The starting design is a 63-residue minibinder with three helices, set against helices and a neighbouring loop of its target, a response regulatory domain-containing protein.

Target sequence: MSLLILVVDDEPDVELLFKQQFRHDLRAGRFGMEFARSASAALKRIADSGDVTLILILSDVNMPGMSGLELVPKARSIRPDVPVIVITAYGDPDTRRRAMECGAEALLTKPIDFIALREEINSRVGRAT

Starting design: MTFMAQLEELVPDFPEREQNRYYNRFNAIQGSKELKRALLREVRPAYEEFRASGGAPADAADQ

This is the structural model for those sequences.
């Protein structure tokens, strides 16, 4: 069963940026990435994720409609085994507290440290394989 | 067309070190449209100069 990371962000540049940053991992087949442009689309994909091993959900906090903070408990209700990491432009203490209270595994700030993110993903890939 | 898509039309033709520098700069800009436009204004003439100097399309493996 394929390993999958789901990235949730309404920003149109995100998909190509992530694909470029993880191009070697994707080409080698270490894991796949899918992208949702809204929390609602993400929840639908999470609910339909029985065909893959979903190992991580990465969600932006600020999105139109349902926020990433509102997404976290809903995603965990569907797949309590899948960690959710939230990503925000601002790592203020209130946002960090709310993310942890909602059940997020961690909070990352923009600009994304792709070295650190790759290390986080690699540890989870190692556990899943 | 997204800003990242516009970069992808040009940046892969550069040597890998230049590619990485442009993509890292794009990541660091975060949501500033003005800075993203400024980056593209820099990249396009650099691309034309690279091609005019006899540079080949970057078909070497990304590393």
């Amino acid at each position: 069963m394929s390993l999958l990371i789901l990235v949730v962000d309404d920003e149109p540049d995100v998909e190509l940026l992530f694909k470029q940053q993880f191009r070697h991992d994707l080409r080698a087949g270490r894991f796949g990435m899918e992208f949702a442009r809204s929390a609602s689309a993400a929840l639908k994909r999470i609910a339909d994720s029985g065909d893959v091993t979903l190992i991580l959900i990465l969600s932006d906090v600020n999105m139109p409609g349902m926020s990433g903070l509102e997404l976290v408990p809903k995603a965990r209700s569907i797949r309590p085994d899948v960690p959710v990491i939230v990503i925000t432009a601002y790592g203020d203490p209130d946002t960090r507290r709310r993310a942890m209270e909602c059940g997020a595994e961690a909070l990352l700030t923009k600009p994304i440290d792709f070295i650190a993110l790759r290390e986080e993903i690699n540890s989870r890939v190692g556990r899943a394989t | 067309m997204t800003f990242m898509a516009q970069l992808e039309e040009l940046v892969p033709d550069f040597p890998e070190r230049e590619q990485n520098r442009y993509y890292n700069r794009f990541n660091a800009i975060q949501g500033s449209k003005e800075l993203k436009r400024a980056l593209l204004r820099e990249v396009r003439p650099a691309y034309e100069e690279f091609r005019a100097s006899g540079g080949a399309p970057a078909d070497a493996a990304d590393q």

Every structure and every change in binding described here is a computed prediction, and none has been measured.

Much of the binder gathers around target D13. Binder T2 hydrogen-bonds to it while resting on target P12, the backbones of F3 and M4 also hydrogen-bond to it, F26 lies against it, and K36 forms a salt bridge with it. Binder M4 stretches across target D13, L16, L17 and Q20. From the binder's second helix, Y23 leans on target Q20 and E16 pairs with target R23. At the target's loop, binder N27 hydrogen-bonds to the backbone of I112 and sits against F114, while binder Q30 lies along K110 and hydrogen-bonds to its backbone. Each candidate carries binder edits made on the best design so far.

The first candidate makes the edit N20D in the second helix, and it underperforms the start in silico. Binder N20 only grazes target R23. An aspartate might be expected to pair with that arginine, but no reliable bound structure emerges, so the contacts offer no explanation.

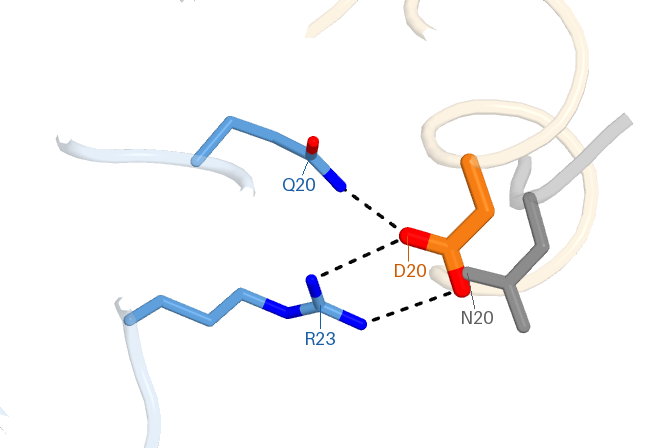
Binder edit N20D is shown with the old side chain in gray, the new one in orange, and target Q20 and R23 in blue. In every panel, a dashed line is a polar contact in that particular model; the discussion ignores those that don't recur across predictions.

With M4F, in the first helix, computed binding goes down. Methionine is slender and flexible, able to follow the surface formed by target D13, L16, L17 and Q20. A rigid ring probably fits there less well, though the candidate's placement is too uncertain to confirm a clash.

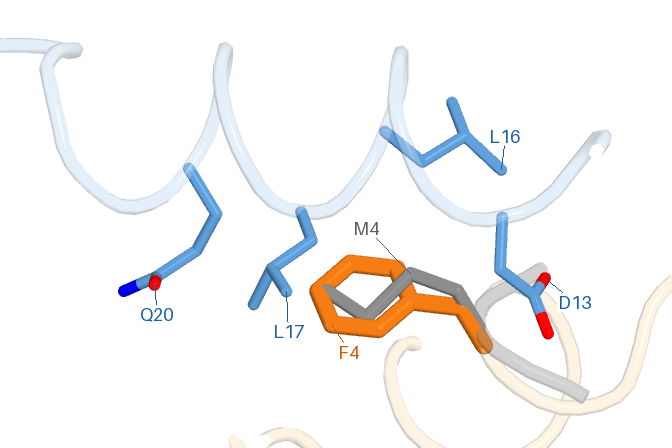
M4F is shown among target D13, L16, L17 and Q20.

Combining T2L, Y23N, N24Q and Q63D makes the modelled interaction much weaker and leaves the pose unresolved. Leucine lacks the hydroxyl that T2 can offer target D13, and asparagine cannot cover target Q20 as the Y23 ring does. Binder N24 only brushes target Q21, and Q63, at the tail, has no lasting contact. The first two edits are the likelier causes, but their effects cannot be separated.

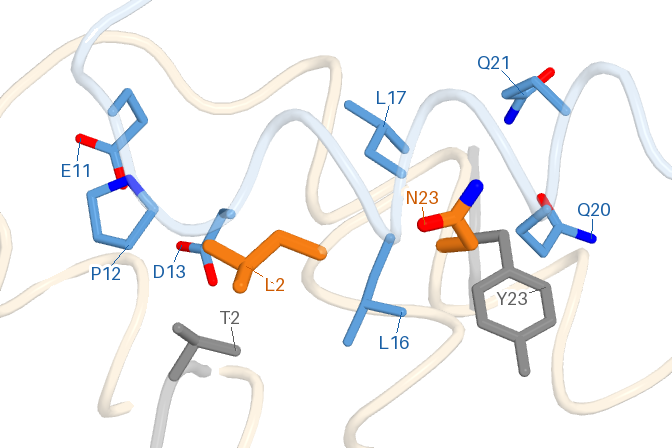
T2L and Y23N are laid onto the earlier design's pose, near target P12, D13 and Q20.

The pair E8L and Q30W underperforms in silico by a wide margin. Binder E8, in the first helix, hardly reaches target Q20, whereas the loop residue Q30 holds the backbone of target K110. Tryptophan may be too bulky to stand in for that amide, although paired edits and an uncertain pose leave the cause open.

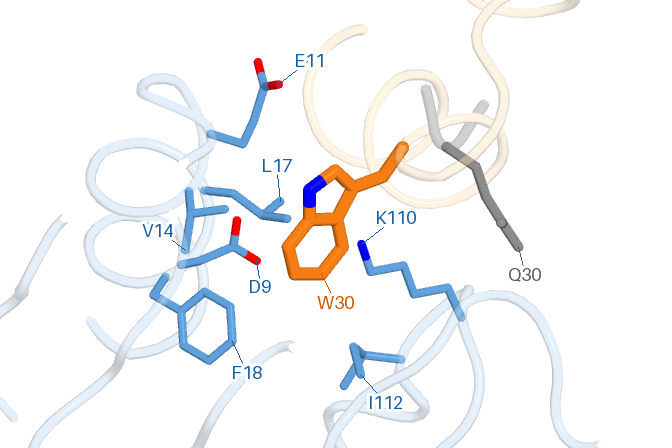
Q30W is shown with target residues including L17, F18, K110 and I112.

Y47H, in the third helix, outperforms the start in silico. Neither the tyrosine nor the smaller, more polar histidine stays in contact with the target, so the interface does not account for the gain. The edit is carried forward in the best design so far.

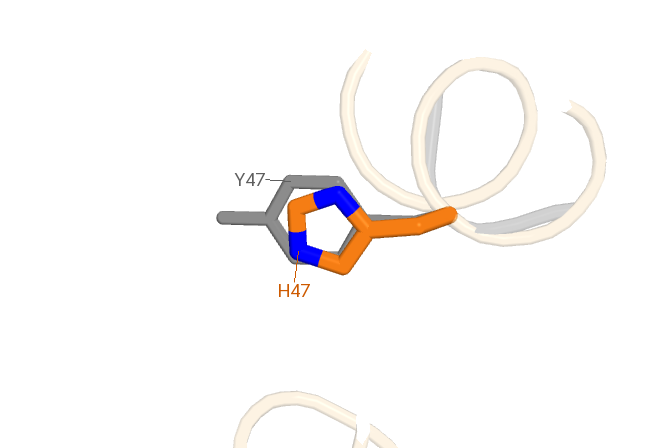
Y47H is shown with no target residue near enough to draw.

On that background, T2V, Y23R, N24H and N27Q together send computed binding sharply down, and the candidate has no dependable pose. Valine keeps the shape of T2 but cannot offer a hydroxyl to target D13. Arginine replaces the ring lying on target Q20, and histidine alters a marginal contact with target Q21. Glutamine lengthens N27 by one carbon, which could misalign its amide with the backbone of target I112. Any of these may contribute, and none is kept.

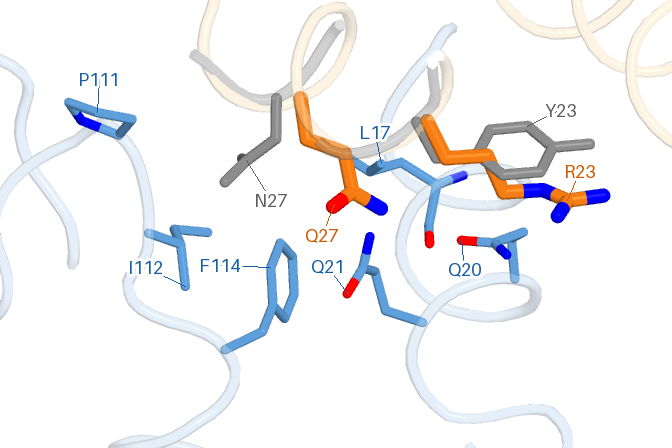
N27Q and Y23R are overlaid on the earlier design's pose, with target L17, Q20, I112 and F114.

T2S comes next, on its own, and the modelled interaction gets far weaker. In the loop before the first helix, binder T2 both hydrogen-bonds to target D13 and rests on target P12. Serine retains the hydroxyl but loses the methyl group, which suggests that the methyl supplies packing or keeps the hydroxyl aimed. There is no trustworthy pose against which to check this.

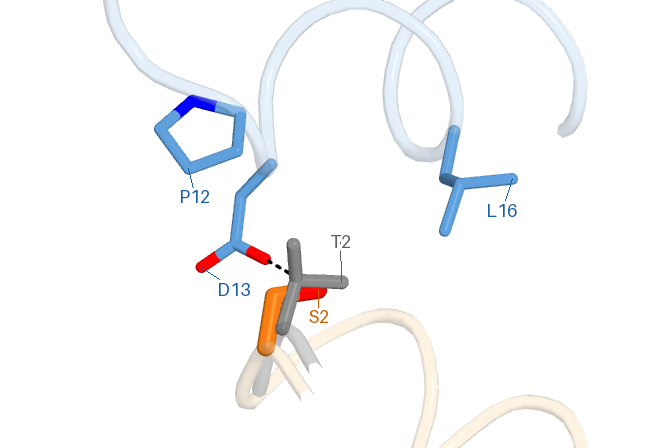
T2S is shown beside target P12, D13 and L16.

Computed binding goes up with L35E, in the third helix. Neither residue makes a persistent target contact. Glutamate may suit a position facing water better than leucine does, but the contacts themselves give no reason. L35E joins Y47H in the best design so far.

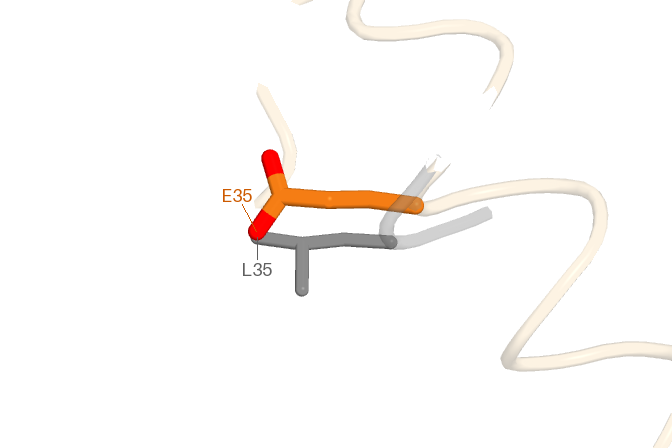
L35E is shown without target residues, as none lies close by.

With E8I, the modelled interaction stays about the same. The glutamate skims target L16 and Q20, while isoleucine settles against L16. Pairing hydrophobic side chains is chemically sensible, yet here the added contact brings no clear predicted benefit, and the best design so far keeps E8.

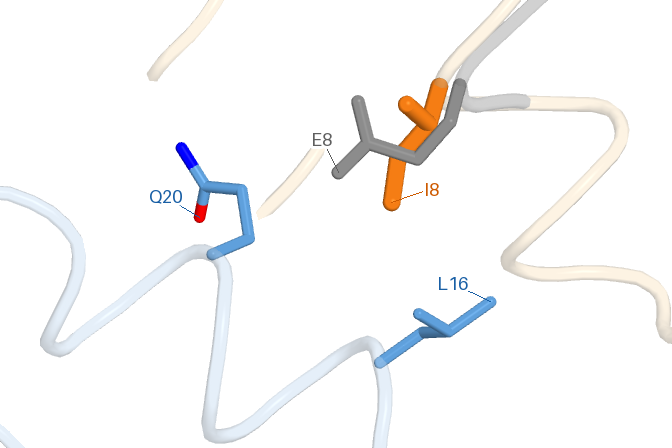
E8I is shown next to target L16 and Q20.

A candidate carrying E8V and F26P greatly underperforms in silico. Valine changes the faint contact with target L16 and Q20. Proline removes the ring that lies on target D13 and, lacking a backbone NH, may also distort the second helix. That makes F26P the stronger suspect, though it is not tested alone and the complex cannot be placed with confidence.

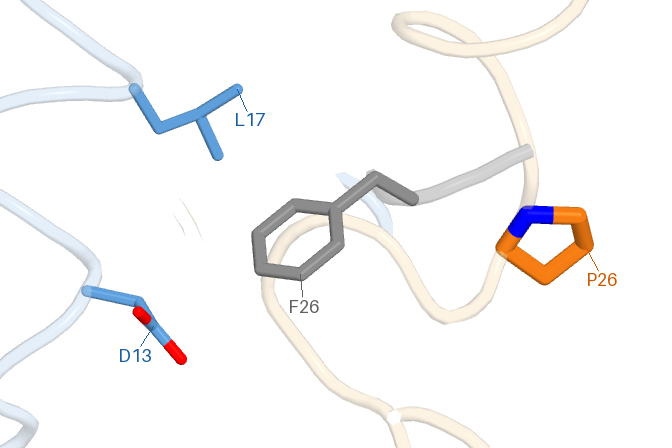
F26P is laid onto the earlier design's pose beside target D13 and L17.

After E16D, in the second helix, computed binding drops steeply. In the best design so far, binder E16 has no steady partner, whereas the shorter aspartate forms a salt bridge with target R23 and a hydrogen bond to target H24. Elsewhere, binder E8 gains packing and a hydrogen bond with target Q20, and binder N20 hydrogen-bonds to target R23. Meanwhile, the backbone of binder F3 lets go of target D13, and binder K36 loses a salt bridge it had acquired with target E11. The edit seems to shift contacts across the interface, but these gains and losses do not clearly explain so large a fall.

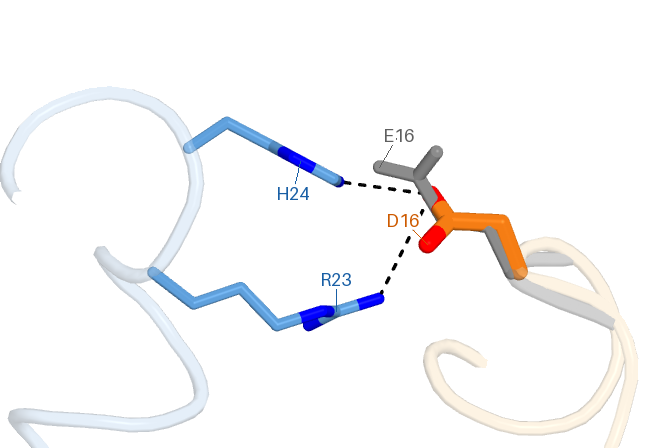
E16D is shown with target R23 and H24, the old binder laid onto the new pose.

The edits T2S, A28F, Q30R and K36L make the modelled interaction much weaker, with no credible pose. T2S is already costly alone and could be sufficient. In addition, phenylalanine adds bulk where A28 just reaches target P111, arginine replaces the Q30 that rests on target K110 and P111, and leucine removes the charge with which K36 pairs with target E11 and D13. Their separate costs are unknown.

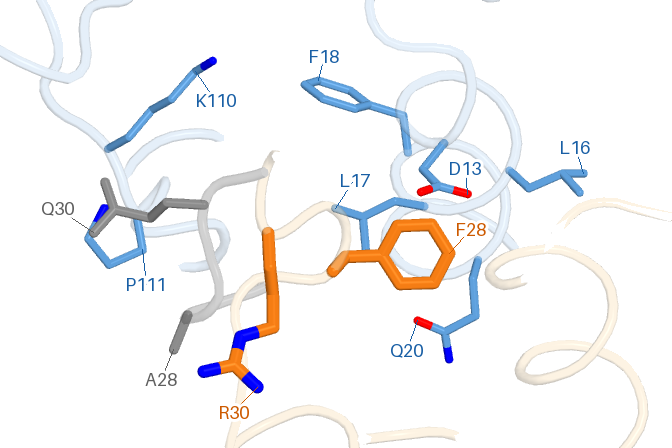
Q30R and A28F are superimposed on the earlier design's pose, with target residues including K110 and P111.

N20D, now on the background of Y47H and L35E, underperforms in silico. Binder N20 has no regular contact here, and the aspartate does form a salt bridge with target R23. Binder E8 also gains packing and a hydrogen bond with target Q20, and binder E16 bonds to target H24, but binder M4 slips off target Q20. That lost packing may outweigh the gains, so a new salt bridge is no guarantee of stronger predicted binding.

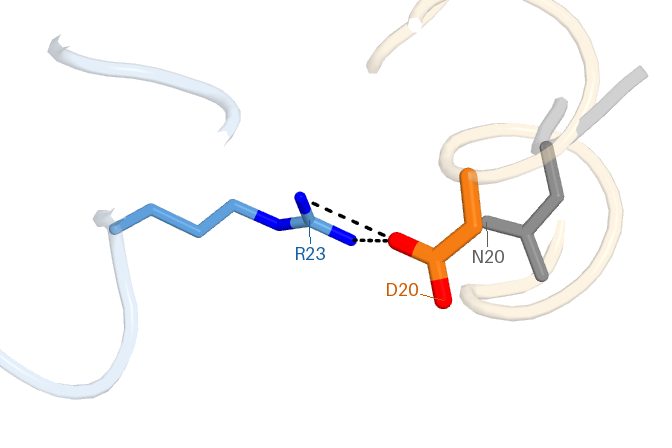
N20D is shown with target R23.

E42R reverses a charge on the third helix, and computed binding is essentially unchanged. Neither side chain engages the target steadily, which is consistent with a position that tolerates either charge. The edit is not retained.

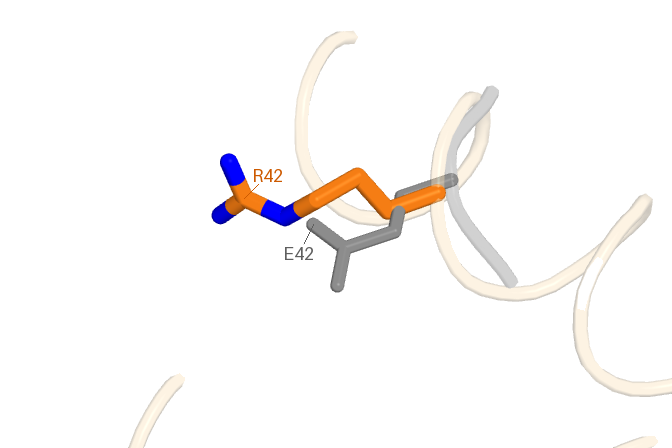
E42R is shown with no target residue within drawing range.

Together, F3V, E8L, A28P and K36A underperform heavily in silico, and the binding pose becomes uncertain. Binder F3 lies against target D13 and bonds to it through the backbone; valine could keep that bond but offers less surface. Leucine alters the light touch on target L16 and Q20, proline may strain the second helix near target P111, and alanine cannot form the salt bridges of K36 with target E11 and D13. No single edit can be blamed.

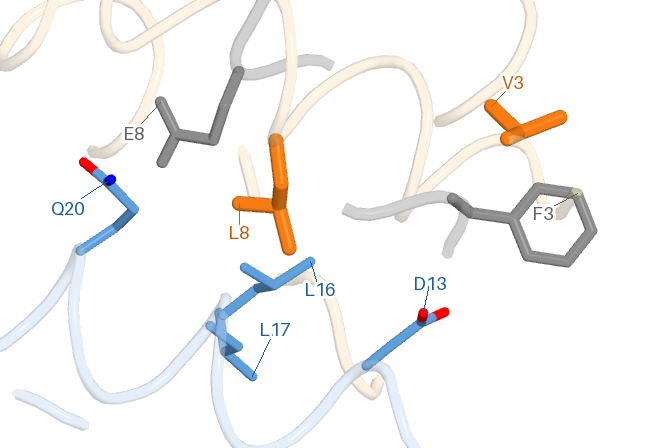
E8L and F3V are shown with target D13, L16, L17 and Q20.

With E8I, P12E, R25A and P57L, the modelled interaction gets stronger. Binder I8 now lies against target L16 and Q20, which the glutamate only skimmed, and binder E16 gains a hydrogen bond to target H24. Binder positions 12 and 57, in loops, and 25, in the second helix, have no lasting target contact before or after. Because E8I alone made little difference, the other edits probably contribute, perhaps through the binder's shape or charge. All four enter the best design so far.

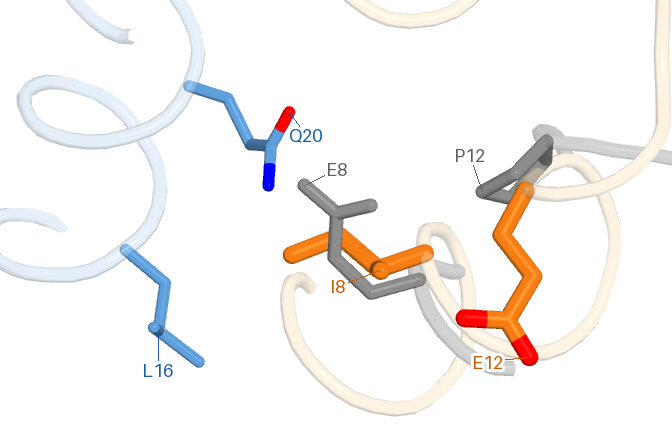
E8I and P12E are shown with target L16 and Q20.

E16D and N20D are then made together, and the candidate outperforms the best design so far in silico. Binder D16 keeps the salt bridge to target R23 and the hydrogen bond to target H24 that E16 now makes, while position 20 trades a hydrogen bond to R23 for a salt bridge. Binder N24 gains a hydrogen bond to target Q21, and binder N27 settles on target L17. Binder F3 loses its backbone bond to target D13, and binder K36 parts from target E11 and D13.

Aspartates one helical turn apart plausibly suit the positive charge of target R23. Yet each lowered computed binding when tried alone on earlier designs, so the benefit may depend on their pairing, on the preceding four edits, or on both. Both aspartates are kept.

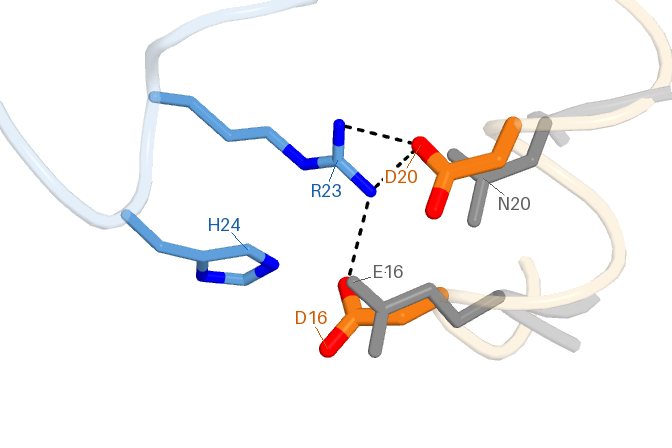
E16D and N20D are shown with target R23 and H24.

This candidate is the best overall. It carries E8I, P12E, E16D, N20D, R25A, L35E, Y47H and P57L, far outperforms the start in silico, and has a confidently predicted interface.

Final design: MTFMAQLIELVEDFPDREQDRYYNAFNAIQGSKEEKRALLREVRPAHEEFRASGGALADAADQ

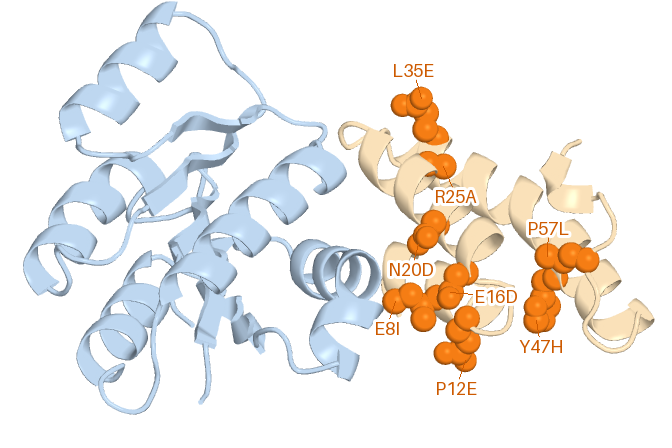
The whole final complex is shown with the target in pale blue, the binder in pale orange, and side chains that differ from the start as orange spheres.

The predictions favor a close fit around target D13: threonine at binder position 2, a flexible methionine at 4 reaching across target L16, L17 and Q20, and a retained phenylalanine at 26. The best design also keeps binder Y23 on target Q20 and R23, N24 bonded to target Q21, and the amides N27 and Q30 against the target's loop, although these residues and F26 were only edited in groups. Isoleucine at binder position 8 covers target L16 and Q20, and aspartates at 16 and 20 meet the patch around target R23 and H24, but these are favored only in combination. Away from the interface, binder E35 and H47 each raise computed binding for reasons the contacts do not reveal.

The predictions argue against serine at binder position 2, phenylalanine at 4, and either aspartate introduced without its accompanying edits. With less certainty, they also disfavor proline in the second helix, bulky replacements for Q30, and removing the ring of Y23 or the short amide of N27.